The target is the bifunctional protein PyrR.

Target sequence: MSDNTSPAAADTTKPRIREKGRLMSASEIDRTLVRLAHQIVEKHEGSGNLGLIGIKRRGVPLAKRIAKIIEGIEKQPVETGVLDISFYRDDLSTAGPKPTVQAGDIGFDIAGRDIVLMDDVLYTGRTIRAALDALFDHGRPRSVRLLVLIDRGHRELPIEAQFVGRVVPTSSKEIIEVKLNEVDGTDGVLLVELAD

Starting binder sequence: SEEEEREKQRRALRFLFQQQEKAIARARERGEDPARSPFLQALWEAIMYVWDAVLKGGDLEEVLEQIRAFFEERGDEEDRRAFEEFLRSLR

Predicted complex (target, then binder):
């Protein structure tokens, strides 16, 4: 056996994760997204000026699902877009990054719109800061609000989401894994722990 | 030009983000929670104000004056020196 990894070579020596529990089932995710969609519509008094932007990777399917739910409520489509922040992440550290490269295509004109930025988990806030920096390069929205499925705490910036699926305070050893069918082949939110 | 103005406004916002990183590092060195730091909370409010002013088509000089006012009220000498160096970089 030339590619002979011992059977289950990683299985008996896999100390890195232990599933502590399932925080949300697929149906719980769906019900939560319905609630969040209604909250978005209520806050903006309709959907006519909305633009929903998913932050890669898992913010994108969340934005698309919520847009579809809002279309069902308001009977008109909602603009959706994608924000890739790879050029903005960690460019504020010790080494100054280059001046910005034109960010990729969001997919609609954000000027004058009410934007809801969407991500799966809110942690330190650094991803959101990078997203705001990137969004600045794309135009001038009227407002920007944040939606996350899970807020796990551990903020390093005083950034809060206006639309939160569920608040799950975590320890330093705990990780929240959001799985979405569009990316992962299944829906679910898991609490896992690094075993050590 | 208008594109140059936009670029300078973007650089001002990024300058504030850089000061935010420095303040986080200081809070950590002191054993403090950065998210509960009064300075970092005020700095974030200043950042969002500048961001909103730029979105409304705010004048660069007005943006820079708001940043200056923040550091005069809340910053130490190192913060003020960093801002003056930033201003010189804009020409």
């Amino acid at each position: 056996m030339s590619d002979n990894t011992s059977p289950a070579a990683a299985d008996t020596t896999k100390p890195r994760i232990r599933e502590k529990g399932r925080l949300m089932s697929a149906s719980e995710i769906d019900r939560t997204l319905v609630r969040l969609a209604h909250q978005i519509v209520e806050k903006h008094e309709g959907s006519g000026n909305l633009g929903l932007i998913g932050i890669k990777r898992r913010g994108v399917p969340l934005a698309k699902r919520i847009a579809k739910i809002i279309e069902g409520i308001e009977k008109q489509p909602v603009e959706t877009g994608v924000l890739d922040i790879s050029f903005y992440r960690d460019d504020l550290s010790t080494a100054g990054p280059k001046p910005t490269v034109q960010a990729g295509d969001i997919g609609f004109d954000i000027a004058g719109r009410d934007i809801v930025l969407m991500d799966d988990v809110l942690y330190t806030g650094r991803t959101i800061r990078a997203a705001l920096d990137a969004l600045f390069d794309h135009g001038r929205p009227r407002s920007v609000r944040l939606l996350v499925l899970i807020d796990r705490g551990h903020r390093e910036l005083p950034i809060e989401a206006q639309f939160v699926g569920r608040v799950v305070p975590t320890s330093s050893k705990e990780i929240i894994e959001v799985k979405l069918n569009e990316v992962d082949g299944t829906d679910g939110v898991l609490l896992v722990e690094l075993a050590d | 030009s208008e594109e140059e103005e936009r670029e300078k406004q973007r650089r001002a916002l990024r300058f504030l983000f850089q000061q935010q990183e420095k303040a986080i590092a200081r809070a950590r060195e002191r054993g403090e929670d950065p998210a509960r730091s009064p300075f970092l909370q005020a700095l974030w409010e200043a950042i969002m104000y500048v961001w909103d002013a730029v979105l409304k088509g705010g004048d660069l000089e007005e943006v820079l004056e708001q940043i200056r006012a923040f550091f005069e009220e809340r910053g130490d000498e190192e913060d003020r020196r960093a801002f003056e160096e930033f201003l010189r970089s804009l020409r």

Every complex we look at is a computed model, and every binding outcome is a prediction drawn from those models, not a measurement.

## Round 1: F17, A35 and Q41

We begin with F17I, A35F and Q41A. On the binder's first helix, F17 rests against target L92, R129 and D133. Its loop residue A35 meets target R155, and Q41, on helix 2, meets target P158.

The modelled interface deteriorates sharply, and the binder finds no reliable placement. Losing an aromatic ring in one spot and crowding another could both contribute. The starting design remains our incumbent, the best so far.

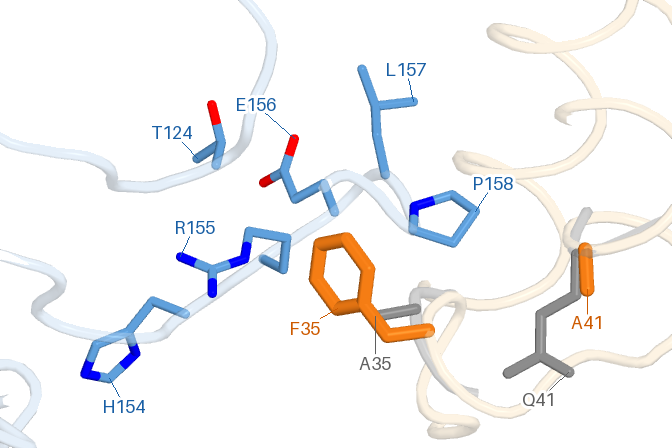
A35F and Q41A overlaid on the earlier pose near target R155 and P158, with old side chains gray, new ones orange and target residues blue. These views use one predicted model apiece and draw its polar contacts as dashes; the discussion ignores those that don't recur across predictions.

## Round 2: Q20, I24, L40 and M48

Next come Q20D, I24E, L40F and M48R. Binder Q20 hydrogen-bonds to target R129 and, like I24, leans on target L157. On helix 2, L40 and M48 graze target P158 and L132, respectively.

This variant is predicted to bind far worse. There is no trustworthy complex to inspect, but placing charges beside nonpolar side chains is plausibly costly, since they must shed water.

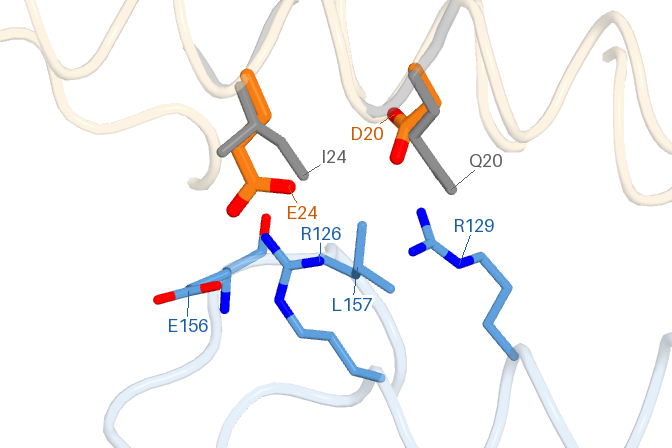
I24E and Q20D on the earlier pose, beside target R126, R129, E156 and L157.

## Round 3: R10 and A35

Now take R10L with A35Y. Binder R10 lies against target F136 and forms a salt bridge with D137, while the small A35 sits by target R155.

The pair is expected to reduce affinity greatly, and the binding position becomes uncertain. Leucine cannot keep the salt bridge, and tyrosine may be too large for the loop site, though we cannot separate those effects.

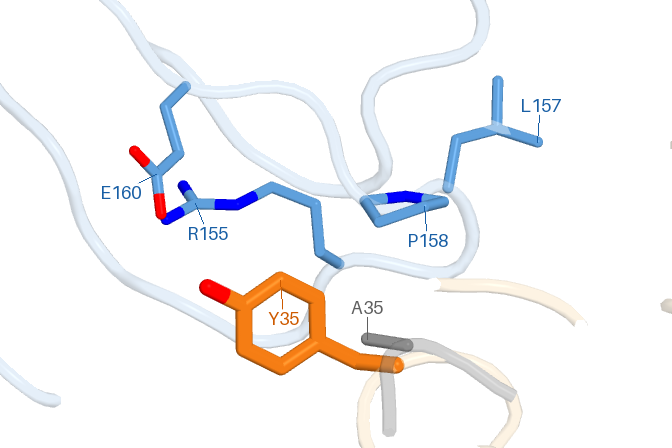
A35Y with target R155, L157, P158 and E160.

## Round 4: E21 and V54

Here the mutations are E21I and V54D. Binder E21 pairs with target R126 and R129 and touches L92. On helix 2, V54 contacts target F136 and makes a backbone hydrogen bond to R140.

Predicted binding is much worse, with no dependable arrangement. The chemistry looks mismatched at both sites: an acid disappears beside arginines, and another appears beside an aromatic ring.

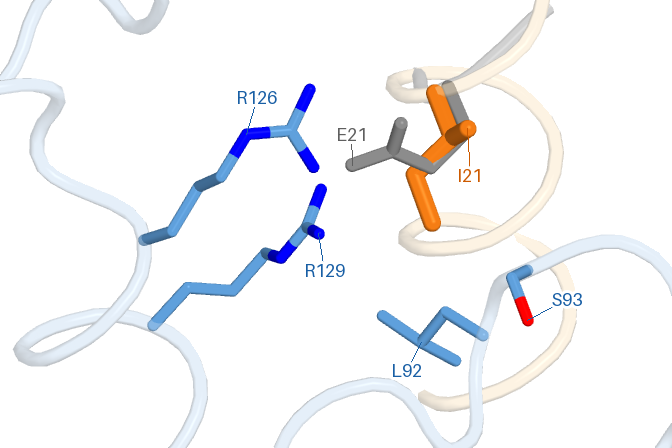
E21I superimposed on the earlier pose, near target L92, R126 and R129.

## Round 5: R14, I24, P34 and L55

This round combines R14A, I24V, P34K and L55F. Binder R14 forms a salt bridge with target D133. I24 touches target L157, the loop's P34 touches target E156, and L55 lies against target R140 and P141.

The modelled interface deteriorates badly, leaving no contacts we can trust. Alanine gives up a charge pair, and replacing proline may loosen the loop, but no single mutation can be blamed.

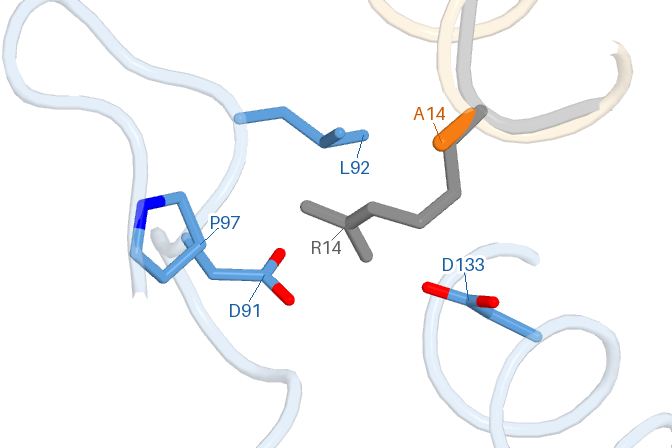
R14A placed on the earlier pose, with target D91, L92, P97 and D133.

## Round 6: E21, R28, W51 and V54

Consider E21D, R28K, W51F and V54T. Binder E21 pairs with target R126 and R129, while R28 pairs with target E156 but sits near the similarly charged R126. W51 covers target L132, L135, F136 and V144, and V54 adjoins target F136.

Together they are expected to enhance affinity, and all four enter the incumbent. D21 and K28 keep the salt bridges, with K28 now clear of target R126. F51 contacts target L132 and F136, and T54 stays on F136 without the backbone hydrogen bond. Reduced repulsion may help, but several contacts vanish, so the gain is only partly explained.

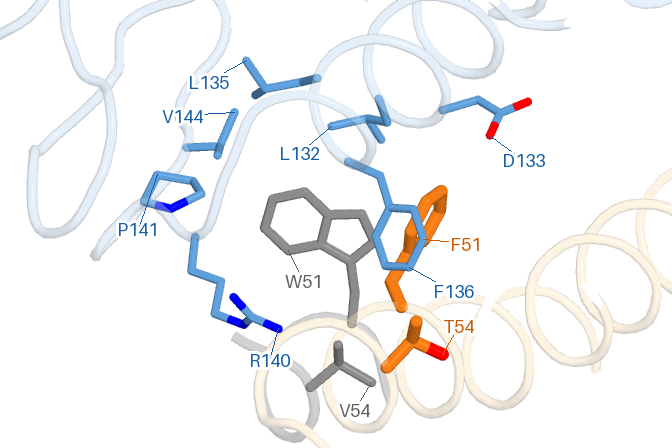
W51F and V54T among target L132, L135, F136, R140 and V144.

## Round 7: R10, K28, P34 and K56

On that background come R10S, K28R, P34D and K56L. Binder R10 engages target F136 and D137, K28 and P34 both meet target E156, and K56 just brushes target R140.

The variant is predicted to bind far worse, and it docks differently. S10 now lies on target P158, and R28 pairs with target E45 near R142. Binder D34 and L56 make no lasting contact. Perhaps an acid facing target E156 helps disfavor the former arrangement.

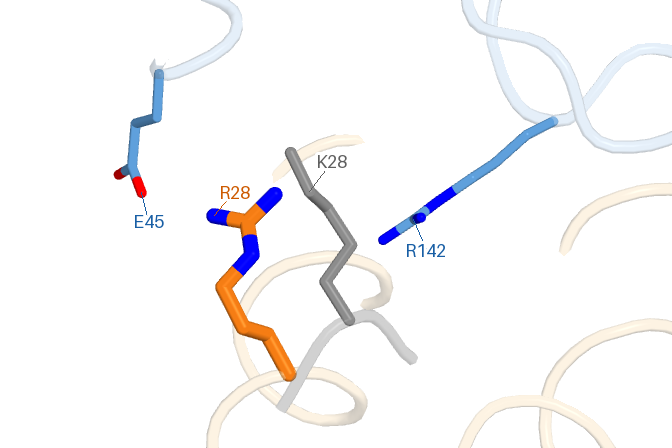
K28R near target E45 and R142, with the old binder laid onto the new pose.

## Round 8: Q20, D21 and P34

We turn to Q20Y, D21E and P34E. Binder Q20 contacts target R129 and L157, D21 pairs with target R126 and R129, and P34 rests on target E156.

Expected affinity falls steeply, and no clear docking position emerges. Glutamate at 21 was accommodated in the starting design, so suspicion falls more on the bulky tyrosine or on repulsion between binder E34 and target E156.

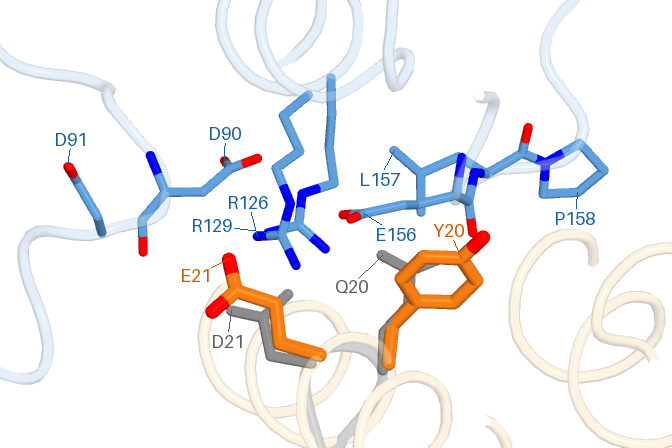
D21E and Q20Y on the earlier pose, near target R126, R129 and L157.

## Round 9: Q20, A25 and D76

The next set is Q20V, A25E and D76N. Binder Q20 hydrogen-bonds to target R129 and touches L157. Neither A25 on helix 1 nor D76 in a loop has a steady partner on the target.

The modelled interface deteriorates. V20 keeps target L157 but loses the hydrogen bond, and E25 gains a salt bridge to target R126, which binder K28 now also approaches. That repulsion may offset the new pairing, although these contacts don't settle the cause.

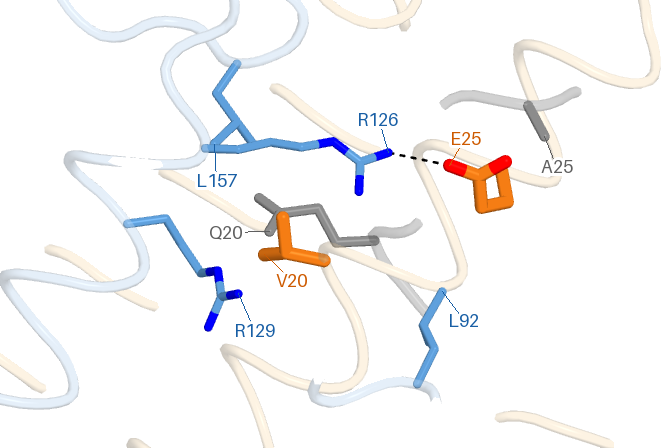
Q20V and A25E with target L92, R126, R129 and L157.

## Round 10: K28, P34, L40 and L55

Now we have K28N, P34Y, L40F and L55V. Binder K28 and P34 meet target E156, L40 skims target P158, and L55 lies against target F136 and R140.

This combination is expected to reduce affinity severely, and its placement is unresolved. Asparagine removes the charge facing target E156, valine shortens a nonpolar contact, and the added rings may not fit. Any of these could matter.

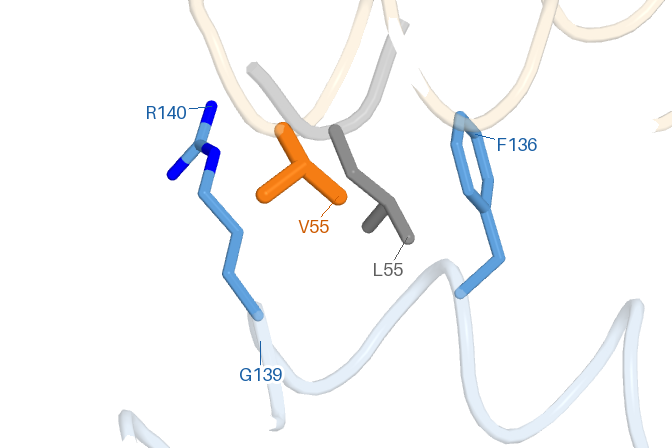
L55V overlaid on the earlier pose, beside target F136, G139 and R140.

## Round 11: I24 and G57

What about I24V with G57I? Binder I24 touches target E156 and L157, whereas G57, in the loop after helix 2, has no regular target contact.

The pair is predicted to bind worse. V24 retains target E156 but loses L157, and I57 only grazes target R140. Glycine permits backbone shapes that isoleucine resists, so strain in the loop is one possible cause.

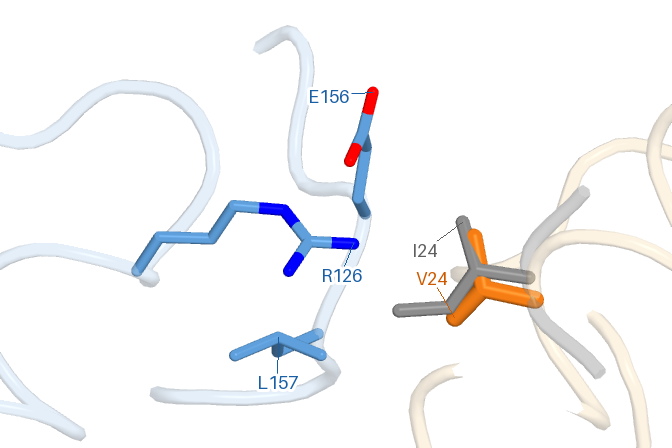
I24V beside target R126, E156 and L157.

## Round 12: Q20, A25 and L40

Q20V and A25E return, this time with L40I. In the incumbent, Q20 contacts target R129 and L157, A25 has no steady partner, and L40 lightly touches target P158.

The modelled interface improves, and we carry all three forward. The binder shifts: V20 rests on target R129, E25 pairs with target R126, and I40 brushes target E156 and L157. Binder L13 also gains target F136, and F17 gains target L132.

Round 9 shared two of these mutations, so the difference lies in adding L40I, omitting D76N, or both. Isoleucine may help seat the helices, despite touching the target so little.

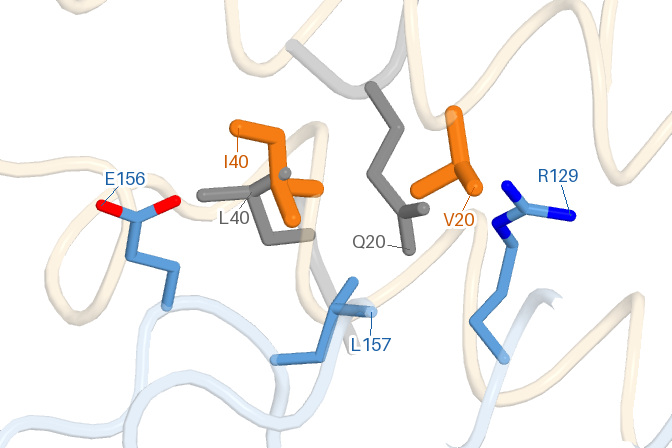
Q20V and L40I with target R129, E156 and L157.

## Round 13: R6 and I24

Here we pair R6F with I24V. Binder R6 makes a backbone hydrogen bond with target R140, but also brings their positive charges together. I24 now contacts target R126 and L157.

This design is predicted to bind better and becomes the incumbent. F6 lies against target F136 and R140, and V24 against target E156 and L157. Trading repulsion for aromatic packing is an appealing explanation, particularly as I24V appeared in earlier losing variants, but R6F is never tested alone.

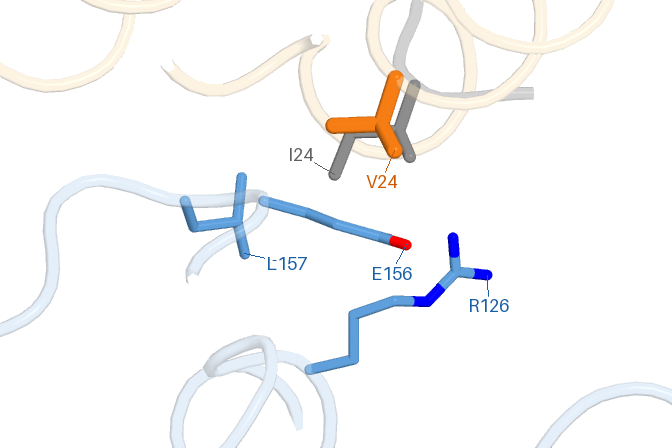
I24V with target R126, E156 and L157.

## Round 14: F15 and G57

Next are F15L and G57I. Binder F15, on helix 1, makes no consistent target contact, and G57 scarcely reaches target R140.

A large loss of predicted affinity follows. Neither new side chain engages the target, yet the binder shifts, gaining contacts at target R155 and P158 while V20 leaves target L157 and T54 leaves target F136. The effect is probably indirect. Both variants containing G57I fare worse, which hints that this loop prefers glycine.

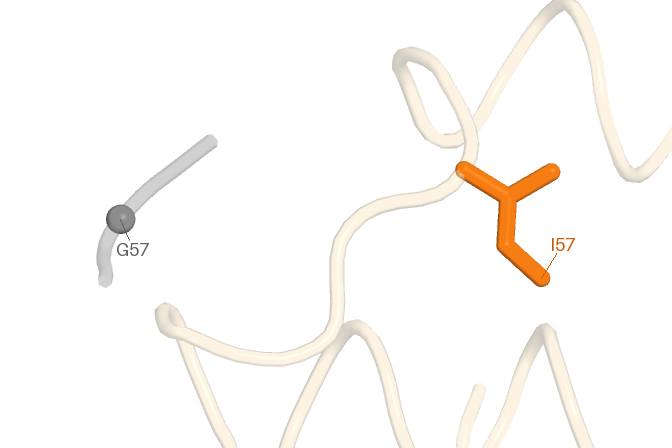
G57I with the old binder laid onto the new pose and no target residue close enough to draw.

## Round 15: F17, A35, T54 and L55

This round brings F17Q, A35Y, T54E and L55E. Binder F17 spans target R129, L132 and D133, and A35 skims target R155 and E156. T54 and L55 both touch target F136, with L55 also reaching target P141.

The modelled interface deteriorates drastically, with no credible docking. Polar or charged replacements probably suit the nonpolar patch around target L132 and F136 poorly. An aromatic residue at binder position 35 again accompanies a loss.

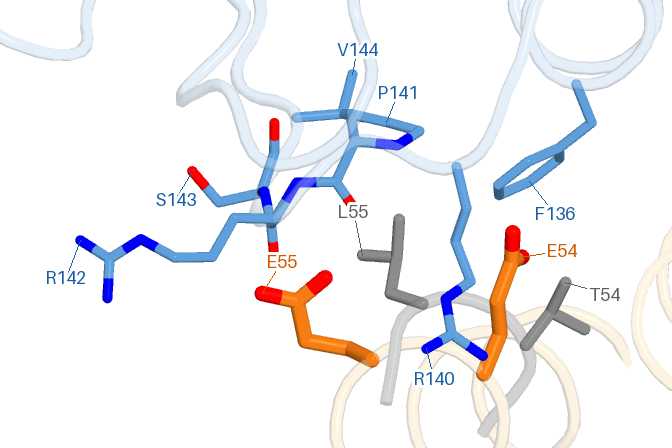
L55E and T54E on the earlier pose, near target F136, R140 and P141.

## Round 16: V20, K28, R36 and L55

Take V20Y, K28R, R36D and L55E. Binder V20 touches target L157, K28 pairs with target E156 near R126, and L55 covers target F136 and P141. The loop's R36 has no steady target partner.

Binding is predicted to be much worse, and the geometry is uncertain. Tyrosine may crowd position 20, as suspected in round 8. Glutamate at 55 may sacrifice nonpolar packing that nearby target arginines cannot make up for.

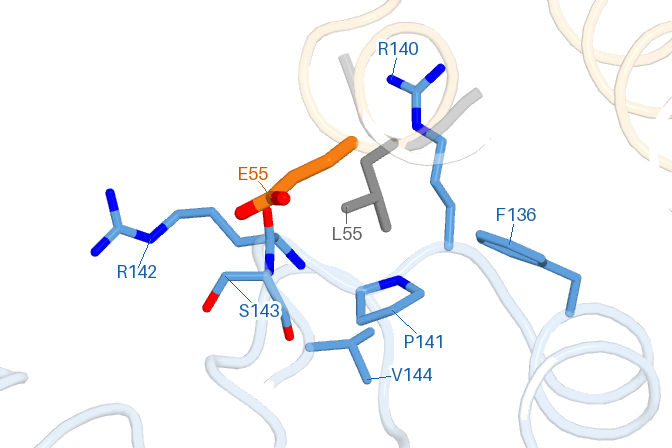
L55E superimposed on the earlier pose, beside target F136, R140, P141 and R142.

## Round 17: E7, R10 and Q41

Now consider E7K, R10V and Q41R. Binder E7 has no stable target contact, R10 touches target F136 and pairs with D137, and Q41 grazes target P158.

Expected affinity is essentially unchanged, so the incumbent stays. V10 still meets target F136, K7 remains unengaged, and R41 stays marginal. The salt bridge to target D137 therefore seems dispensable here, which cautions us against blaming its loss for rounds 3 and 7.

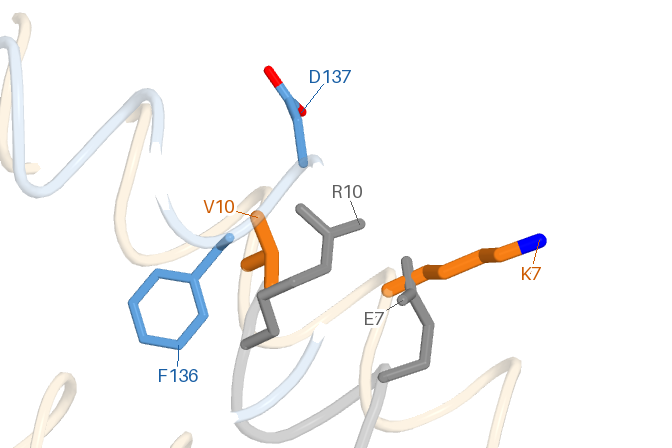
R10V and E7K with target F136 and D137.

## Round 18: F17, E25 and F51

The mutations here are F17W, E25A and F51W. Binder F17 contacts target R129, L132 and D133, E25 pairs with target R126, and F51 sits on target L132, F136 and V144.

They are expected to reduce affinity substantially. W17 makes a backbone hydrogen bond to target R129 but loses D133, A25 loses the salt bridge, and W51 keeps the same partners. Binder W44 also lets go of target R129 and L132. Larger rings may displace their neighbors, compounding the lost charge pair.

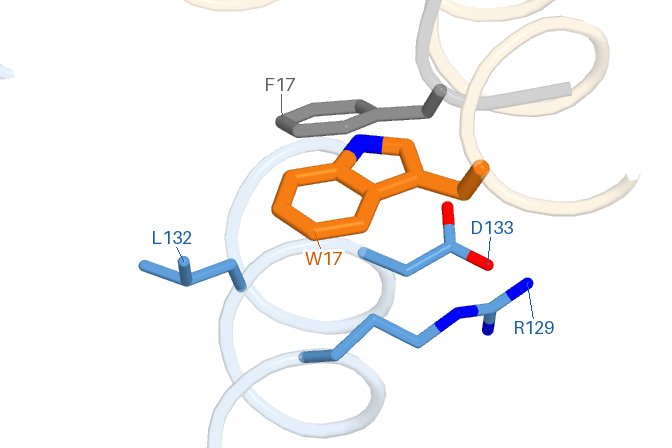
F17W against target R129, L132 and D133.

## The resulting design and its lessons

The overall best is the incumbent from round 13, predicted to bind far better than the start, with a confidently modelled interface. It carries R6F, Q20V, E21D, I24V, A25E, R28K, L40I, W51F and V54T.

Final binder sequence: SEEEEFEKQRRALRFLFQQVDKAVERAKERGEDPARSPFIQALWEAIMYVFDATLKGGDLEEVLEQIRAFFEERGDEEDRRAFEEFLRSLR

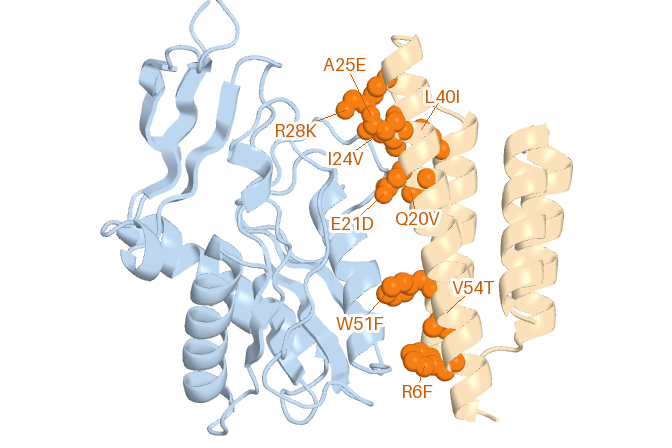
The whole final complex, with the target pale blue, the binder pale orange and side chains that differ from the start as orange spheres.

So what does this target want? The predictions favor a largely nonpolar cover for target F136, supplied by binder F6, L13, F51, T54 and L55, along with packing from position 10. The binder's aromatic F17, W44 and F51 gather around target L132, and compact valines at 20 and 24 suit target L157.

Around that core, they favor complementary charges: binder R14 for target D133 and D137, acids at 21 and 25 for target R129 and R126, and lysine at 28 for target E156.

Because the mutations come in groups, the warnings are tentative. Within the binder, the predictions favor keeping P34, a small residue at 35, isoleucine at 40 and glycine at 57, while avoiding acids at 54 and 55, aromatic bulk at 20, 35 and 40, and replacements for phenylalanine at 17.